# Fitting a helical minibinder to ThiS

How do you cover a small greasy patch when charges surround it? That is the problem at this site on the sulfur carrier protein ThiS. Valine, isoleucine and alanine lie among glutamates, arginines and exposed backbone, and any polar group that a binder shields from water needs a new partner.

Here is the target: MGFAGAGVAHNLQRFRCEPAISDNGRMNIQLNGEPRTLPASATLLDLLAAEQLLQRRVAVEVNGEIVSRSRHAEHVLAEGDVVEIVHALGGG

And here is our 64-residue starting binder: SPSLEELEERFKEVAEILEELIKELKALGGKEGSPEYKEAMRKIDKLMERLKTRIIQIKEKELQ

Folding the sequences together gives this model.
Amino acid sequence: MGFAGAGVAHNLQRFRCEPAISDNGRMNIQLNGEPRTLPASATLLDLLAAEQLLQRRVAVEVNGEIVSRSRHAEHVLAEGDVVEIVHALGGG
Amino acid sequence: SPSLEELEERFKEVAEILEELIKELKALGGKEGSPEYKEAMRKIDKLMERLKTRIIQIKEKELQ
Repeated sequence: MGFAGAGVAHNLQRFRCEPAISDNGRMNIQLNGEPRTLPASATLLDLLAAEQLLQRRVAVEVNGEIVSRSRHAEHVLAEGDVVEIVHALGGG
Repeated sequence: SPSLEELEERFKEVAEILEELIKELKALGGKEGSPEYKEAMRKIDKLMERLKTRIIQIKEKELQ
């Protein structure tokens, strides 16, 4: 069971296809279409800090819903969240 | 569902960024094929869609 041929590789992955659940204090989200790993229970504010966007005007959506700036610090992200951040360059 | 105040806050935030993106686009005048121009246009298109949605939500809330 630990080996797979070419056509069976996806079947082996089916046995292991459950993505690793973040059980070590980390979680995975999608940020602008790319995977991103964060500390578990990180907020949108934590994400913005990690992206160096705290001092920029941003529009943030989580799972298709805009989250206003006033709610960023209280919005706790969850495993698998889809986050979209839009900002302009700071020179404008 | 969000309150009228929340909808207005969302609208203002999106509009502010749209204004900044338009300034960025004007600064890229003459570079319409550049990746920077195309990315600014993509962001503008996305935010315009969000503004339309927010306007509709605000009008629906006021009619209730």

All structures are computed, and each effect on binding is a model's judgment of the interface, not a measurement. We compare each mutant with the baseline, the best design so far. Residues I name from 56 upward are the target's; lower numbers are the binder's.

## V14I/E20F/L21Q

V14I/E20F/L21Q, on helix 1, is predicted to bind more weakly. In the baseline, V14 rests against I66, E20 pairs with R57, and L21 meets A88. The mutant cannot be placed reliably, so we cannot tell which swap is responsible.

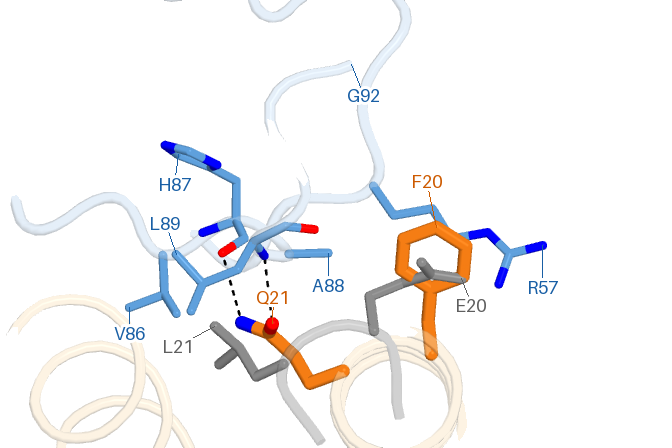
L21Q and E20F near R57, A88 and L89, with old side chains gray, new ones orange and target residues blue. The close-ups each come from a single predicted structure, whose polar contacts are dashed; the text goes by what most predictions agree on, which may be fewer bonds.

## R50Y

With R50Y, on helix 2, predicted affinity increases greatly. Arginine's salt bridge to E61 gives way to a tyrosine that hydrogen-bonds to E65 and leans on I66. Nearby, R42 and R54 gain salt bridges to E84 and E65, so the benefit may depend on the neighbors. This becomes the baseline.

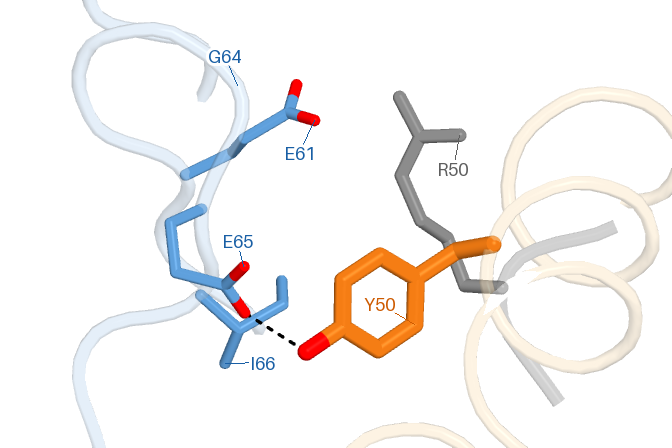
R50Y beside target E61, E65 and I66.

## R10I/I17V

R10I/I17V is predicted to bind more tightly, and we keep both helix 1 swaps. Position 10 gives up its salt bridge to E65 and its hydrogen bond to the I66 backbone, lying instead against I66 and S68. The smaller V17 retains R57, V58 and V86 but loses A59. These contacts offer no clear explanation.

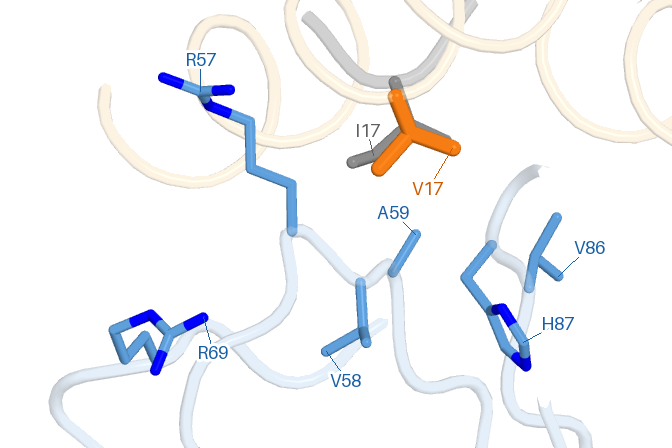
I17V among target R57, V58, A59 and V86.

## L21F/R54L

L21F/R54L scores below the baseline. Phenylalanine reaches beyond A88 to V86 and H87, while K43 loses its hydrogen bond to the H87 backbone. Leucine forfeits R54's bonds to E65 and the G64 backbone. Either swap could carry the cost.

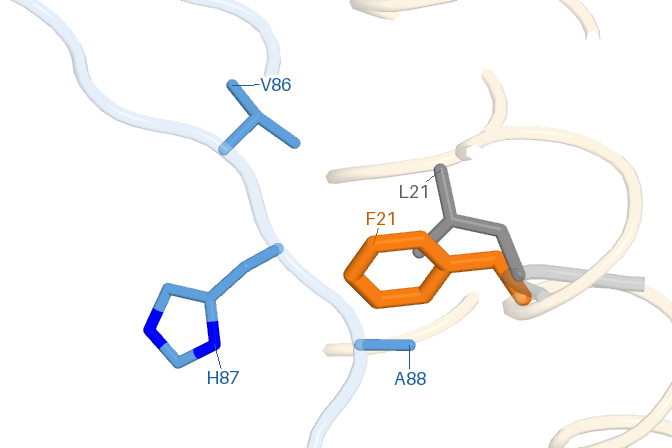
L21F against target V86, H87 and A88.

## E13A/E20N/K43A

Predicted affinity decreases sharply for E13A/E20N/K43A, and no dependable complex emerges. In the baseline, E13 and K43 hydrogen-bond to the backbones of R69 and H87, and E20 pairs with R57. Removing these polar anchors together may leave too little to position the helices.

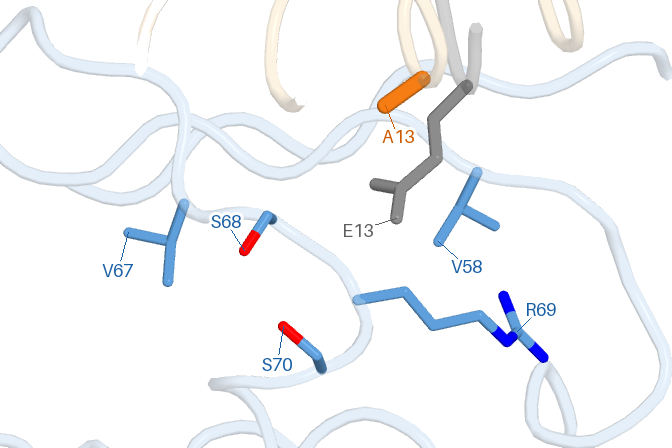
E13A near target V67, S68 and R69.

## E16Q/L21V/K46R

By the model, E16Q/L21V/K46R is far less likely to bind. Position 16 still grazes R57, and position 21 still meets A88. On helix 2, R46 keeps lysine's salt bridge to E61, but E84 loses its bridges to both positions 46 and 42. That seems little to explain so large a drop.

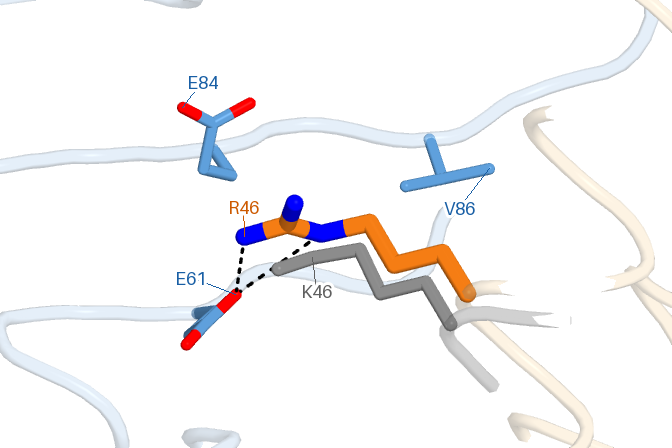
K46R with target E61, E84 and V86.

## E6Y/E16Y

E6Y/E16Y leaves predicted affinity about the same. Early in helix 1, Y6 replaces a salt bridge to R71 with contact against R71 and S68, including a hydrogen bond to the S68 backbone. Y16 lies more fully against R57. The trades may cancel, and the baseline stays.

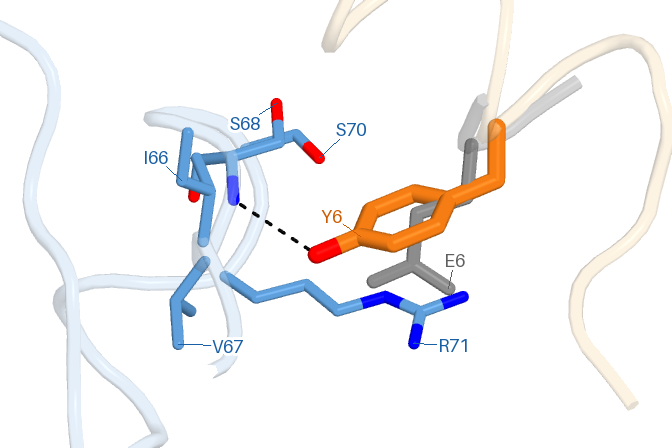
E6Y near target S68, S70 and R71.

## E16L

E16L scores level with the baseline and is not kept. Leucine settles against R57, which glutamate only brushed, but this extra contact appears to be worth little.

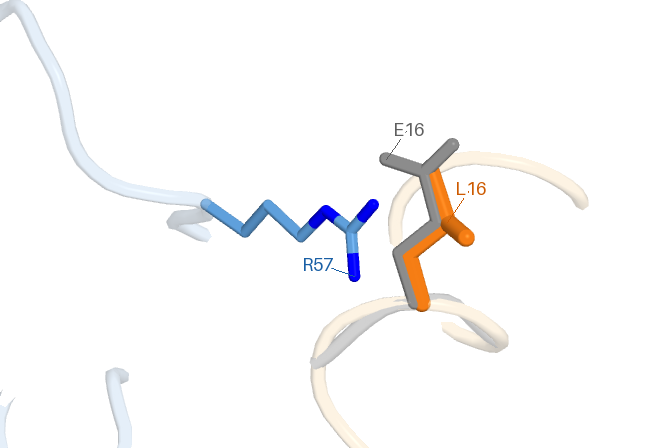
E16L beside target R57.

## I10R/E20D/R54L

I10R/E20D/R54L is expected to enhance affinity. R10 recovers its bonds to E65 and the I66 backbone, the shorter D20 still pairs with R57, and L54 lets go of G64 and E65. V14 also regains I66, and V17 adds A59 and H87. Helix 1 may sit better, though no swap can claim sole credit. All three go forward.

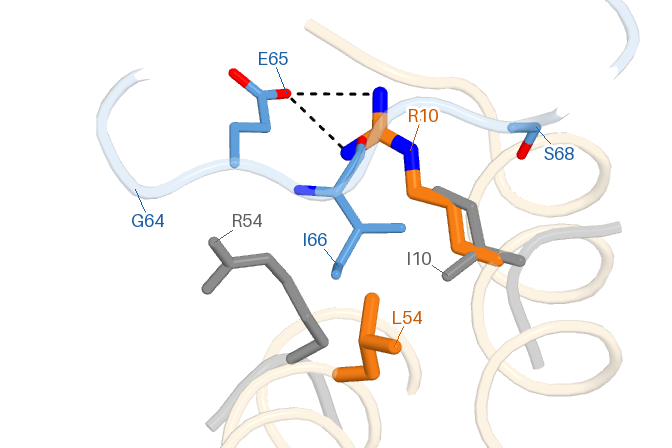
I10R and R54L around target G64, E65, I66 and S68.

## E9Y

E9Y makes no appreciable difference to predicted binding. This helix 1 position stays against S68 but loses its hydrogen bond to S70, which suggests that the bond is dispensable. We keep glutamate.

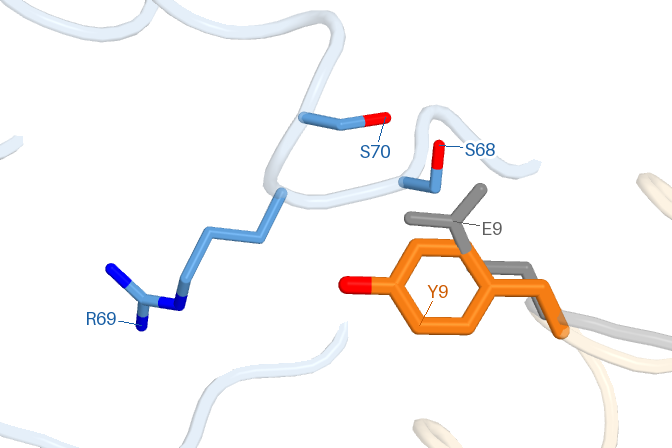
E9Y alongside target S68, R69 and S70.

## Y50L

Y50L is predicted to bind about as tightly as the baseline. Leucine touches E61 and I66 just as tyrosine does, without tyrosine's current hydrogen bond to E61. Neither ring nor hydroxyl seems essential here, though Y50 stays.

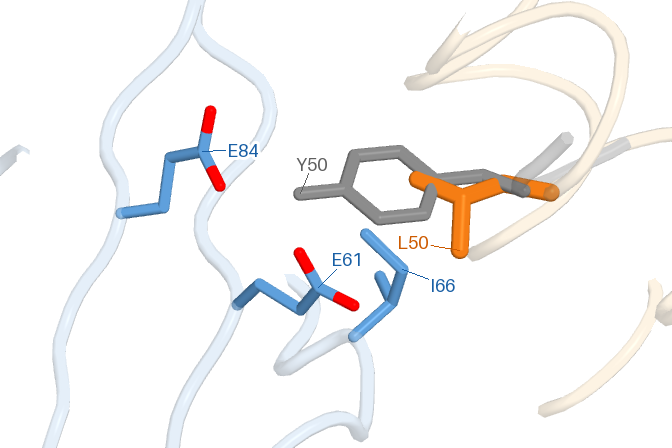
Y50L with target E61, I66 and E84.

## E9N/V14M/D20Y

E9N/V14M/D20Y scores far below the baseline and has no trustworthy docked structure. The swaps alter the partners of S68, S70 and I66, and remove the acid facing R57. Each mutant lacking that acid has fared poorly, which hints that it matters, but other swaps have always come along.

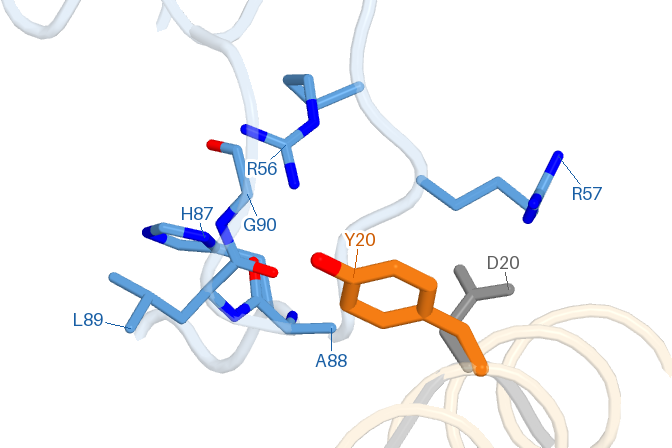
D20Y, overlaid on the baseline's pose, near target R56, R57 and L89.

## E13Y

E13Y is expected to reduce affinity. Glutamate, midway along helix 1, hydrogen-bonds to the R69 backbone. Tyrosine loses that bond while touching much more of the target, bonding to H72 and the backbones of V58, V60 and V67. Perhaps a compact carboxylate suits this backbone better than a bulky ring, whatever else the ring reaches.

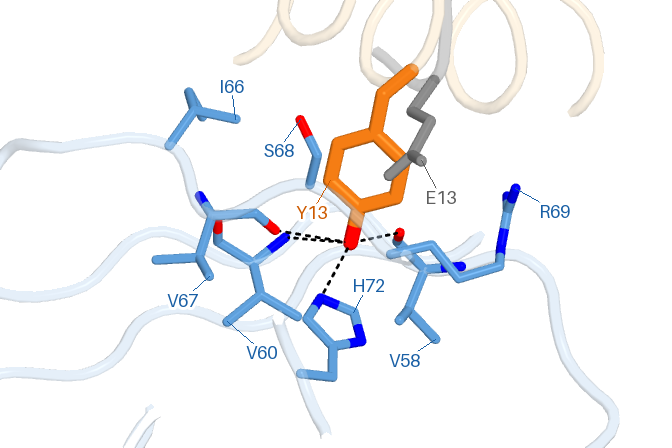
E13Y among target V58, V60, V67, R69 and H72.

## E6L/E13L/E24M

The model finds E6L/E13L/E24M much less likely to bind and cannot settle on a placement. The glutamates engaged R71 and the backbones of R69 and L89, through polar bonds that greasy side chains cannot replace. E13 is a suspect, although this mutant does not isolate it.

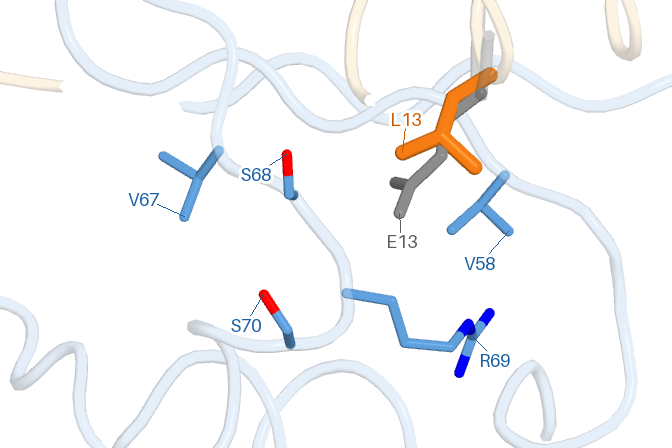
E13L, overlaid on the baseline's pose, near target S68, R69 and S70.

## R10K/L21V/K46R

Predicted affinity holds steady with R10K/L21V/K46R, so the baseline stands. Lysine preserves the bonds to E65 and the I66 backbone, V21 still meets A88, and R46 pairs with E61 and E84 where K46 had only glancing contact. Notice that L21V/K46R accompanied a large drop earlier; the third swap or the background apparently matters.

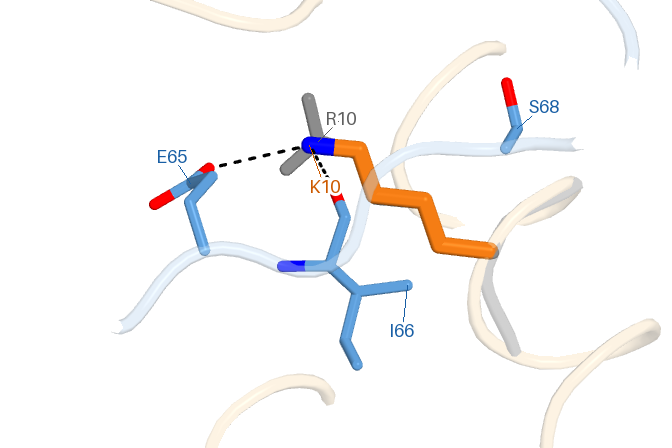
R10K beside target E65, I66 and S68.

## L18F/E19L/Y50L

L18F/E19L/Y50L scores about even with the baseline and is set aside. Positions 18 and 19 have no lasting contact with the target before or after. L50 loses E61 but keeps I66, again at no evident cost.

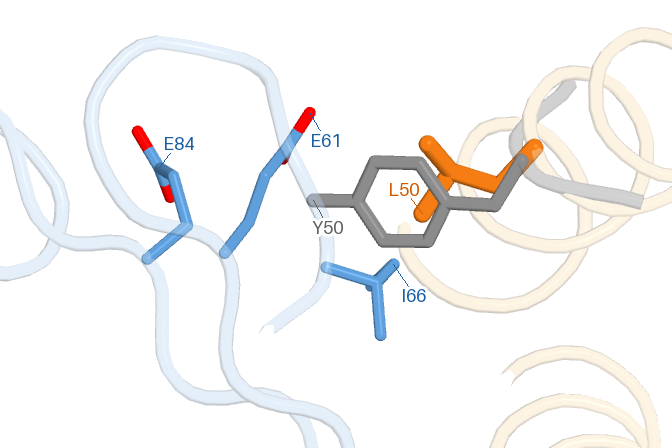
Y50L near target E61, I66 and E84.

## E24Y

With E24Y, expected affinity is essentially unchanged. Late in helix 1, tyrosine maintains contact with L89 but drops the hydrogen bond to its backbone, so that bond probably contributes little. E24 remains.

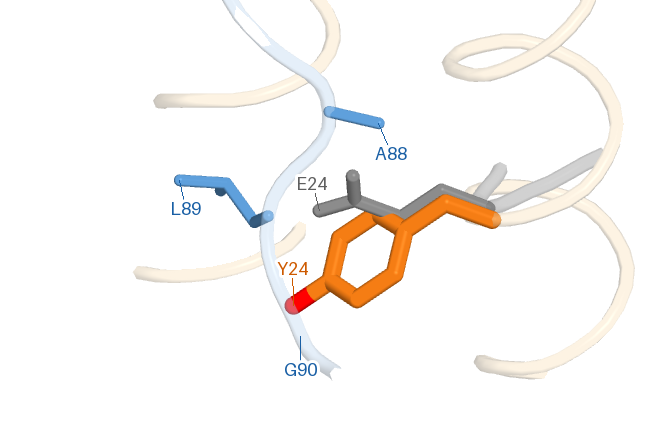
E24Y next to target A88, L89 and G90.

## Y50R

Y50R is about as likely to bind as the baseline, by the model, so we retain tyrosine. Arginine leaves I66 and restores the salt bridge to E61. Why, then, was R50Y such a gain? One possibility is that R50 was unfavorable with R54 a helical turn away, and that second positive charge is now gone.

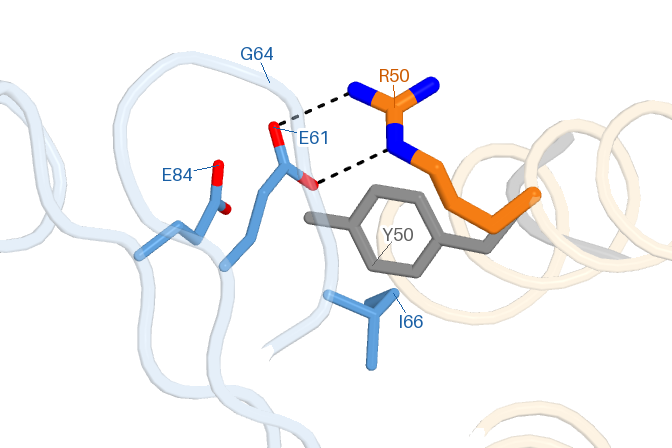
Y50R among target E61, G64, I66 and E84.

## What ThiS asks of a binder

The best design carries I17V/E20D/R50Y/R54L and is predicted to bind far more tightly than the start.

Here is its sequence: SPSLEELEERFKEVAEVLEDLIKELKALGGKEGSPEYKEAMRKIDKLMEYLKTLIIQIKEKELQ

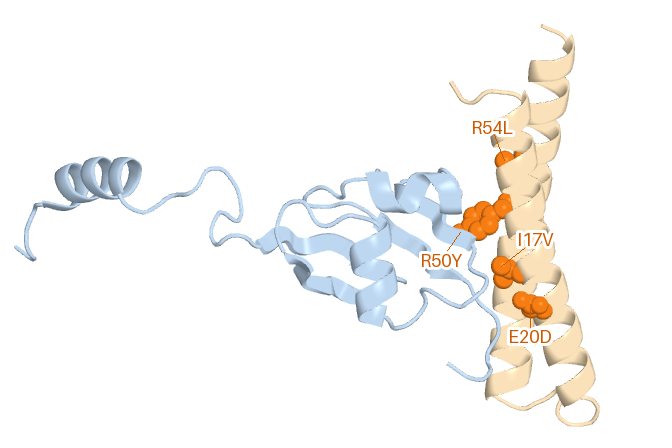
The final complex, with the target pale blue, the binder pale orange and side chains that differ from the start as orange spheres.

The predictions favor a middle of modest aliphatic side chains: V14 on I66, V17 against V58 and A59, L21 on A88, and L47 on V86. Tyrosine is a sound choice at position 50, although leucine and arginine score as well in the final background.

Around that middle, they favor polar partners. The clearest case is E13 at the R69 backbone. Combined swaps also support an acid at position 20 for R57 and, less directly, K43 at the H87 backbone. Arginine or lysine at position 10 can pair with E65, though isoleucine served in an earlier baseline.

Positions 6, 9, 16 and 24 accept larger or greasier residues without predicted gain. What the predictions discourage is stripping away several polar anchors at once, or trading E13 for a ring simply because it touches more of the target.